# Side-chain replacements in a minibinder against an Oceanispirochaeta thioredoxin family protein

This site on a thioredoxin family protein from Oceanispirochaeta presents two chemistries side by side: a helical face of mostly small or nonpolar residues, and a polar cluster of arginines. An 83-residue minibinder spans both, mainly with its β-sheet. The structures and binding effects described here, however plausible, are computed rather than measured.

Target sequence: MIKLTELNDNESLKAMEHGDFSEEILNSAPYVIVIMTQSWCPDWIAQRSVLATMTGRDDLKVYYLEYDKKEYRSDFTYFKETNFSNSLIPYLRYYKNGKFEIDNNFGSRRRINNWLKA

Starting binder sequence: EEEEELEELLKEAEEIIEKAKEEAKKKGEKIKSISVKLDVEDNVHDAIVRLELENGSYVFAFPDEDGNILYVEENLEITIINQ

A model of the two together, with the target as the first chain:
């Protein structure tokens, strides 16, 4: 199964300061997905369900942040909406070799697999 | 041709719904509502069925690569529904 790693607070704060996630996160694997969401969201539960059924791979890291649980949730909401122009949850950003490629609000099994093949 | 692909996706979604209903019945899980999320952009054709249970939890059903239907409960318990 694809393993999910929670973003630590330091990385979330750095992203807000610099406008995107750090090189440490984005270069941690050839394929990186960062999921920004809130813990109560049914579509986030669906997204976890999809990822739980998918075979893990050493070249993919998936990070998540449930920012509704954080002291900085208002600042992070503002950051996501202004810097990434996205007001929906979950919000997924897909990076290849440290470079942003695509974003969306839900990654189906086929969509993620197709992105990994490209 | 694209309309035929959408029709096929809708037929797949209907089959997933029927199998998910059967599995919920076997488990004694009462369904409050059913919805379908379709992913059709960029030549991606995928369907995910959501069951909202009367107890307030969700179940998600969608195919694997072998054509089996995965029945995924909110606690991430996975049941494979063989075709």
């Amino acid at each position: 199964m694809i393993k999910l790693t929670e973003l630590n607070d330091n990385e979330s704060l750095k992203a807000m300061e610099h406008g995107d996630f750090s090189e440490e996160i984005l270069n941690s694997a050839p394929y990186v997905i960062v999921i920004m969401t809130q813990s109560w969201c049914p579509d986030w539960i669906a997204q976890r369900s999809v990822l739980a059924t998918m075979t893990g791979r050493d070249d993919l890291k998936v990070y998540y942040l449930e920012y509704d649980k954080k002291e900085y949730r208002s600042d992070f909401t503002y950051f996501k909406e202004t810097n990434f122009s996205n007001s929906l949850i979950p919000y997924l950003r897909y990076y290849k070799n440290g470079k942003f490629e695509i974003d969306n609000n839900f990654g189906s099994r086929r969509r993620i697999n197709n992105w990994l093949k490209a | 041709e694209e309309e035929e692909e959408l029709e096929e996706l809708l037929k797949e979604a209907e089959e997933i719904i029927e199998k998910a209903k059967e599995e919920a019945k076997k488990k004694g899980e009462k369904i409050k509502s059913i919805s379908v999320k379709l992913d059709v952009e960029d030549n991606v054709h995928d369907a995910i069925v959501r069951l909202e249970l009367e107890n307030g939890s969700y179940v998600f059903a969608f195919p694997d690569e072998d054509g089996n239907i995965l029945y995924v409960e909110e606690n991430l318990e996975i049941t494979i529904i063989n075709q």

Each step is compared with the baseline, the best design so far. Target residues are labelled as such, and all others belong to the binder.

## Step 1: E65D

E65D leaves the binder's predicted hold on the target about as it was. The shorter loop acid keeps the salt bridge to target R109 but gives up a hydrogen bond to target N113, apparently at little cost. The baseline retains E65.

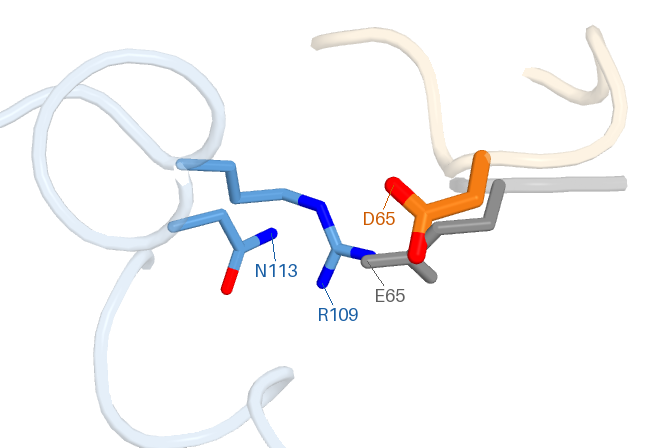
E65D is shown with target R109 and N113, with the old side chain gray, the new one orange and target residues blue. Only one of the repeated predictions is pictured each time, with dashes for its possible hydrogen bonds; the text goes by what most predictions agree on, which may be fewer bonds.

## Step 2: F60V+F62L

The F60V+F62L variant shows poorer predicted binding and is dropped. On strand 3, F60 covers target I45, A46 and S49, while F62 meets target V50, T53 and R109. Valine reaches only target S49 and leucine only target V50, suggesting that the smaller pair underfills the interface.

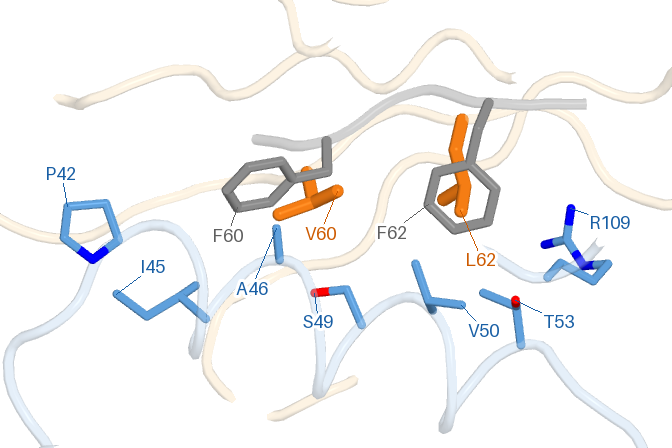
F60V+F62L is shown with target residues including I45, A46, S49, V50 and T53.

## Step 3: F62Y

The complex bearing F62Y is likely looser than the baseline, so F62 stays. Tyrosine hydrogen-bonds to target S49, V50 and T53 but loses contact with target R109, and E65 loses its bonds to target R109 and N113. The new bonds may not repay the cost of burying a hydroxyl and disturbing its neighbours.

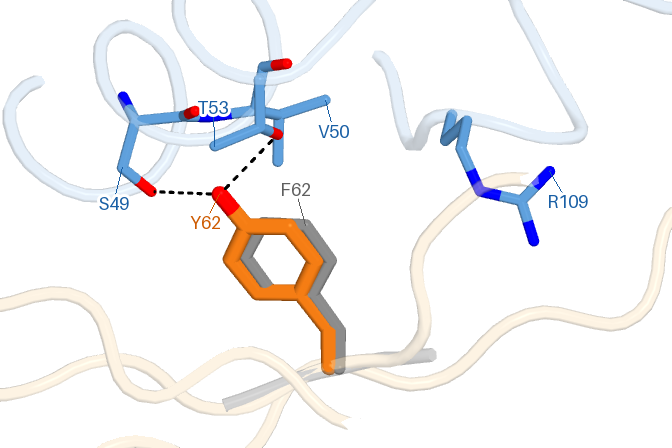
F62Y is shown with target S49, V50, T53 and R109.

## Step 4: V72I

V72I loosens the modelled hold and is not kept. The larger strand 4 side chain touches target T53 as well as target S49, but F62 parts from target R109 and E65 loses its salt bridge and hydrogen bond. The added bulk may shift how the sheet sits.

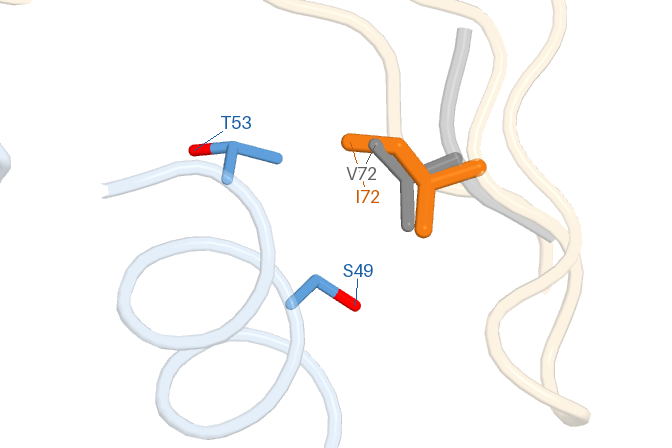
V72I is shown with target S49 and T53.

## Step 5: D46T+F60W

The D46T+F60W variant shows far poorer predicted binding and is discarded. On strand 2, D46 hydrogen-bonds to target S108 and engages both the backbone and charge of target R110. The variant cannot be placed reliably, so its contacts are unknown. Losing the acid or crowding the helix with tryptophan could each contribute.

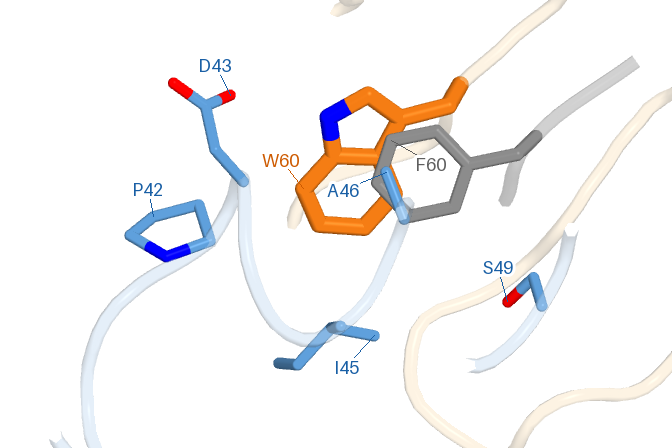
F60W is shown with target P42, D43, I45, A46 and S49.

## Step 6: K37Q+F62N

With K37Q+F62N, the complex is predicted to be much looser, and the baseline stands. On strand 1, Q37 stays against target F106 but loses lysine's salt bridge to target D43. N62 hydrogen-bonds to target S49 but abandons target V50 and R109. The lost charge and lost ring plausibly both matter.

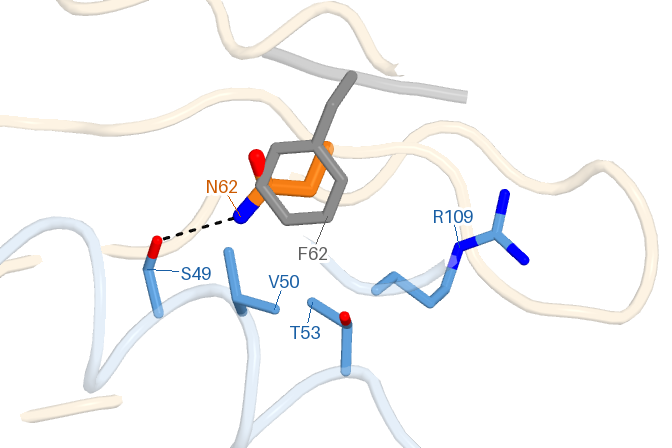
F62N is shown with target S49, V50, T53 and R109.

## Step 7: D64P+E65D

D64P+E65D weakens the computed hold and is set aside. Position 64, on strand 3, only grazes the target with either residue, while D65 again keeps the salt bridge and loses the hydrogen bond. Because E65D alone is about neutral on this baseline, proline is the likelier cause, perhaps by constraining the backbone.

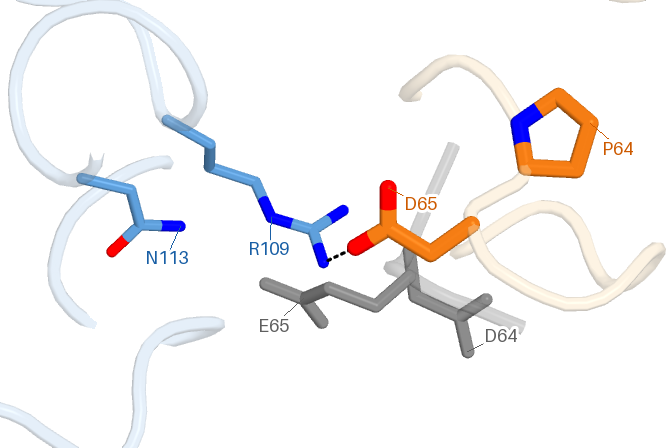
D64P+E65D is shown with target R109 and N113.

## Step 8: D46Q+F60L

The D46Q+F60L variant shows far poorer predicted binding and is rejected. No dependable bound arrangement emerges. Glutamine removes the charge facing target R110, and leucine removes the ring over target I45 and A46. As in step 5, the two effects cannot be separated.

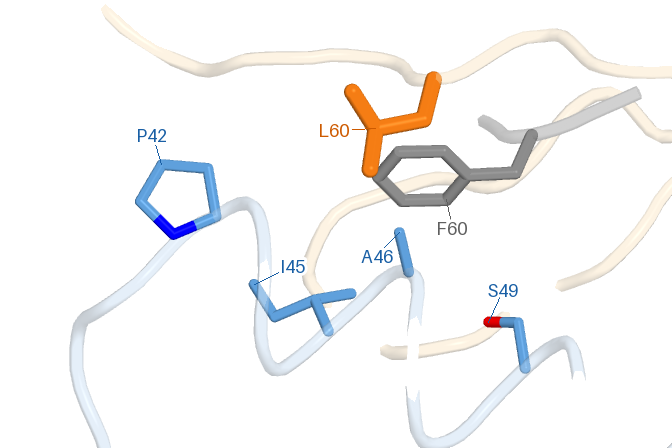
F60L is shown with target P42, I45, A46 and S49.

## Step 9: I48L+L70V

The complex bearing I48L+L70V is predicted to be tighter, and this design becomes the baseline. On strand 2, L48 adds target A46 to isoleucine's contact with target F106. On strand 4, V70 largely withdraws from target T53.

Elsewhere, V44 reaches target N114, and D46 and P63 gain hydrogen bonds to target R109. F62 leaves that arginine, and E65 loses its bonds to target R109 and N113. The sheet appears to settle differently, though neither replacement can be credited alone.

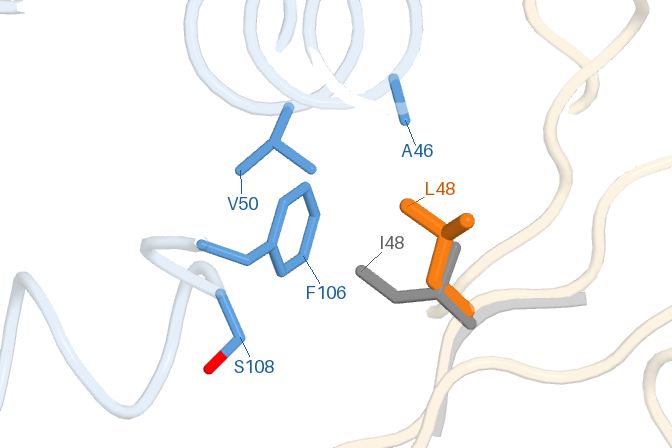
I48L is shown with target A46, V50, F106 and S108.

## Step 10: F62Y+P63N

F62Y+P63N leaves the predicted hold much looser and is not adopted. N63 preserves proline's backbone hydrogen bond to target R109. Y62 hydrogen-bonds to target S49 and T53 while F60 loses target S49, as in step 3. The hydroxyl again seems unsuitable, and losing proline's rigidity may add to the cost.

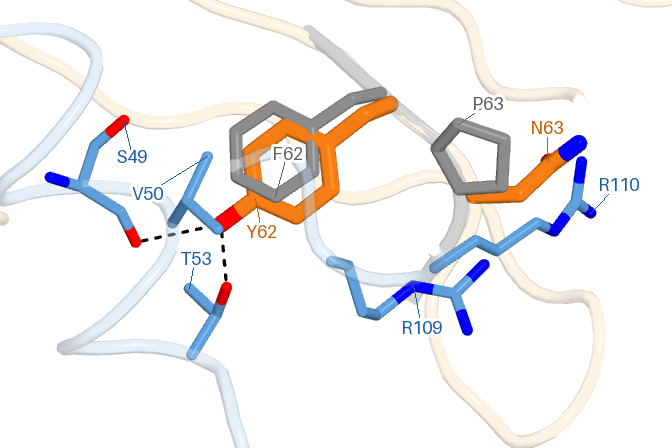
F62Y+P63N is shown with target S49, V50, T53, R109 and R110.

## Step 11: D39S

The D39S variant shows far poorer computed binding, so D39 stays. This strand 1 aspartate hydrogen-bonds to target S108 and pairs with target R111, whereas serine makes no lasting contact. D46 also loses its bonds to the target backbone, suggesting that D39 supports the wider polar network.

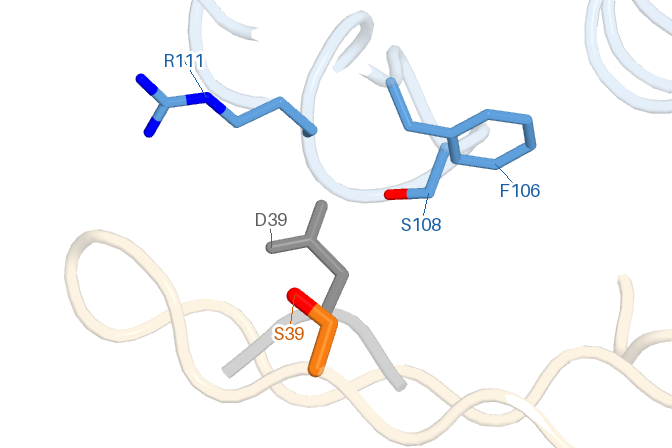
D39S is shown with target F106, S108 and R111.

## Step 12: L76K

With L76K, the complex is expected to be looser, and the baseline is unchanged. L76, on strand 5, rests against target A52, while lysine finds no stable partner. A charged side chain probably suits this small nonpolar spot poorly.

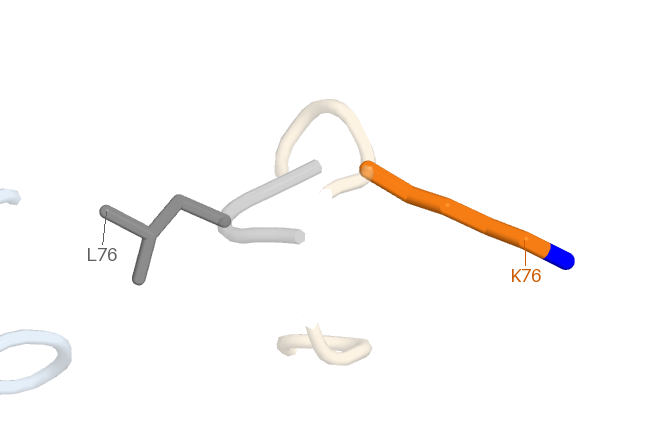
L76K is shown with the old binder overlaid on the new pose and no target residue near enough to draw.

## Step 13: E65D

E65D tightens the predicted hold and is carried forward. In the baseline from step 9, E65 lies against target M54 and T55. Aspartate instead restores the salt bridge to target R109 and the hydrogen bond to target N113, although D64 loses a backbone bond. The contrast with step 1 suggests that the preferred length depends on the surrounding fit.

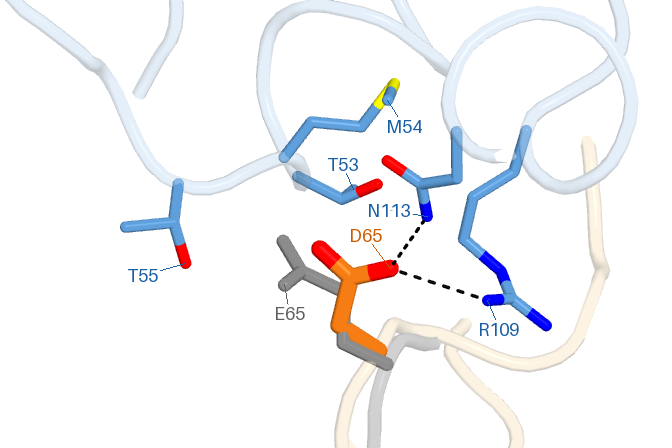
E65D is shown with target T53, M54, T55, R109 and N113.

## Step 14: L9A+K37M

The L9A+K37M variant shows poorer modelled binding and is dropped. L9, on helix 1, only brushes target R110, and alanine makes no persistent contact. M37 touches target D43 and F106 but cannot form lysine's salt bridge. That loss is a plausible cause, though A9 could also affect the fold.

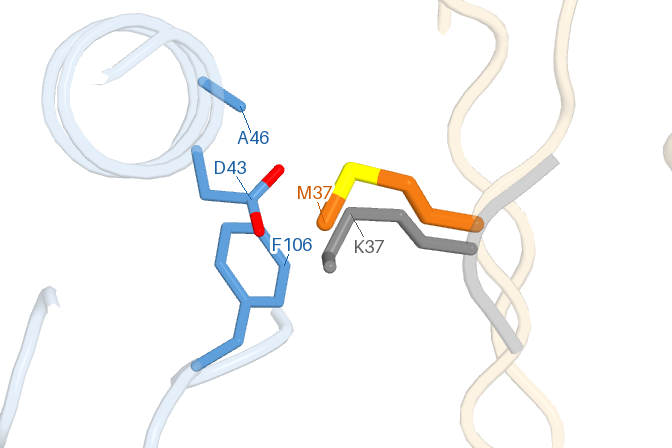
K37M is shown with target D43, A46 and F106.

## Step 15: K19L+E41G

The complex bearing K19L+E41G is predicted to be tighter, and both replacements enter the baseline. Position 19, on helix 1, has no regular target contact before or after. On strand 1, G41 keeps the backbone hydrogen bond to target R111.

D39 and D46 gain hydrogen bonds to target S108 and I78 meets target T53, while D42 loses its salt bridge to target R111. Glycine may let the strand adjust, or leucine may stabilize the helix. The contacts do not settle which.

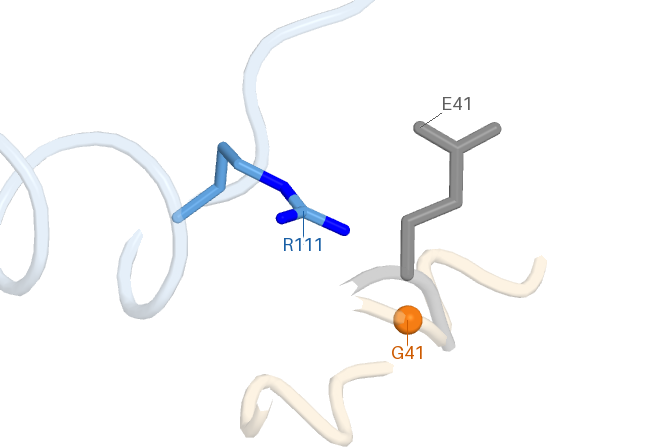
E41G is shown with target R111.

## Step 16: V40T

V40T leaves the computed hold essentially unchanged and is not retained. V40, on strand 1, scarcely reaches target R111, whereas T40 forms a backbone hydrogen bond to it. The added bond brings no evident benefit.

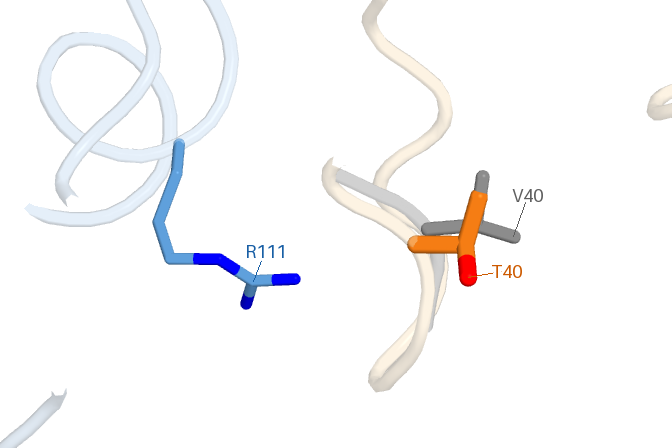
V40T is shown with target R111.

## Step 17: D39Q+Y58E

The D39Q+Y58E variant shows much poorer predicted binding and is discarded. Q39 touches target F106 and R111 but loses the salt bridge and the hydrogen bonds to target S108. On strand 3, E58 only skims target P42, where tyrosine rests. The result echoes D39S, although losing the ring may contribute.

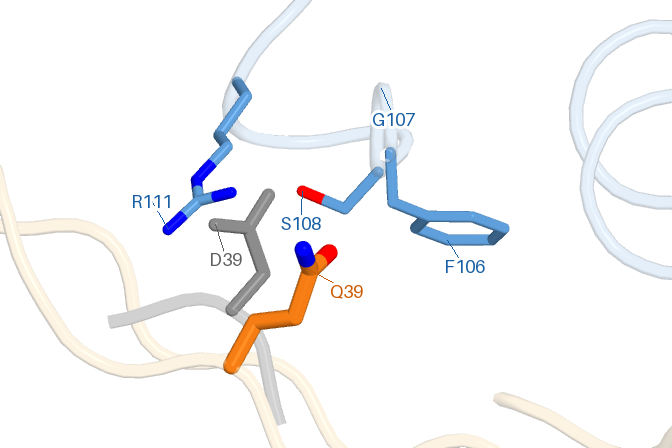
D39Q is shown with target F106, G107, S108 and R111.

## Step 18: D65E+E74L

With D65E+E74L, the complex is expected to be far looser, and the baseline stands. D65 engages target R109 and N113, and loop residue E74 lies against target I45. The variant's placement is too uncertain for contacts to explain the result. Reversing step 13 probably accounts for some of the loss.

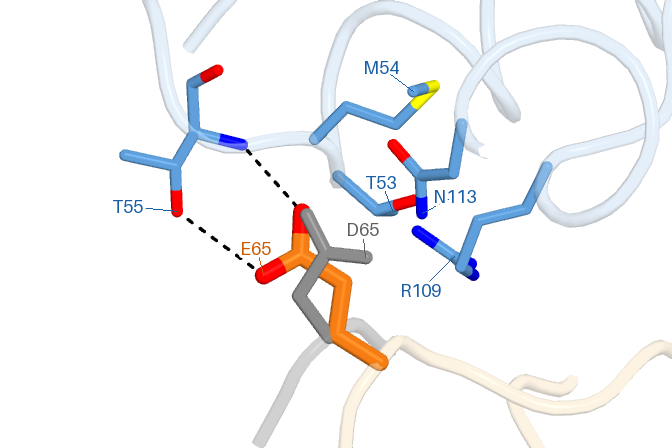
D65E is shown with target T53, M54, T55, R109 and N113.

## Step 19: K37I+G41Q

K37I+G41Q loosens the predicted hold and is not kept. I37 still touches target F106 but no longer pairs with target D43. Q41 keeps the backbone bond to target R111, D42 regains its salt bridge, and V44 leaves target N114. Losing either lysine's charge or glycine's flexibility could be responsible.

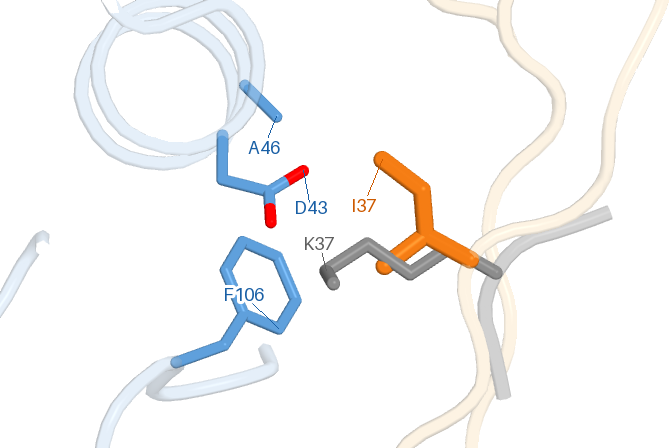
K37I is shown with target D43, A46 and F106.

## K19L+E41G+I48L+E65D+L70V

The best design overall combines steps 9, 13 and 15. It is predicted to bind far better than the start, and its interface is modelled with confidence.

Final binder sequence: EEEEELEELLKEAEEIIELAKEEAKKKGEKIKSISVKLDVGDNVHDALVRLELENGSYVFAFPDDDGNIVYVEENLEITIINQ

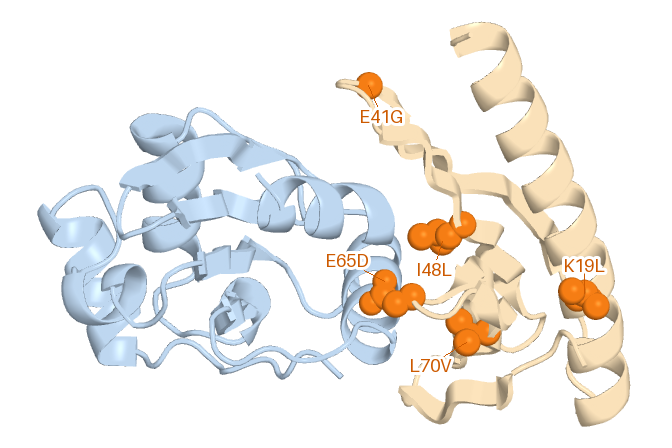
The final complex is shown with the target pale blue, the binder pale orange and side chains that differ from the start as orange spheres.

At the arginine cluster, the predictions favor short acids that combine charge pairing with hydrogen bonding: D39 facing target S108 and R111, D46 facing target S108 and R110, and D65 facing target R109 and N113. The evidence is clearest for D39. D46 changes only alongside F60, and the advantage of D65 appears only after I48L+L70V. Backbone bonds from G41, H45 and P63 extend this network.

Along the helical face, the predictions favor nonpolar side chains of closely matched size: F60 and F62 over the stretch from target I45 to T53, the pair L48 and V70, V72 at target S49, and L76 at target A52. Lysine appears preferable at position 37, opposite target D43, although it is never replaced alone.

The predictions argue against neutralizing these charges, shrinking both phenylalanines, placing polar groups at position 62 or lysine at 76, enlarging V72, and introducing proline at 64. They favor preserving the close nonpolar fit over adding hydrogen bonds that disturb it.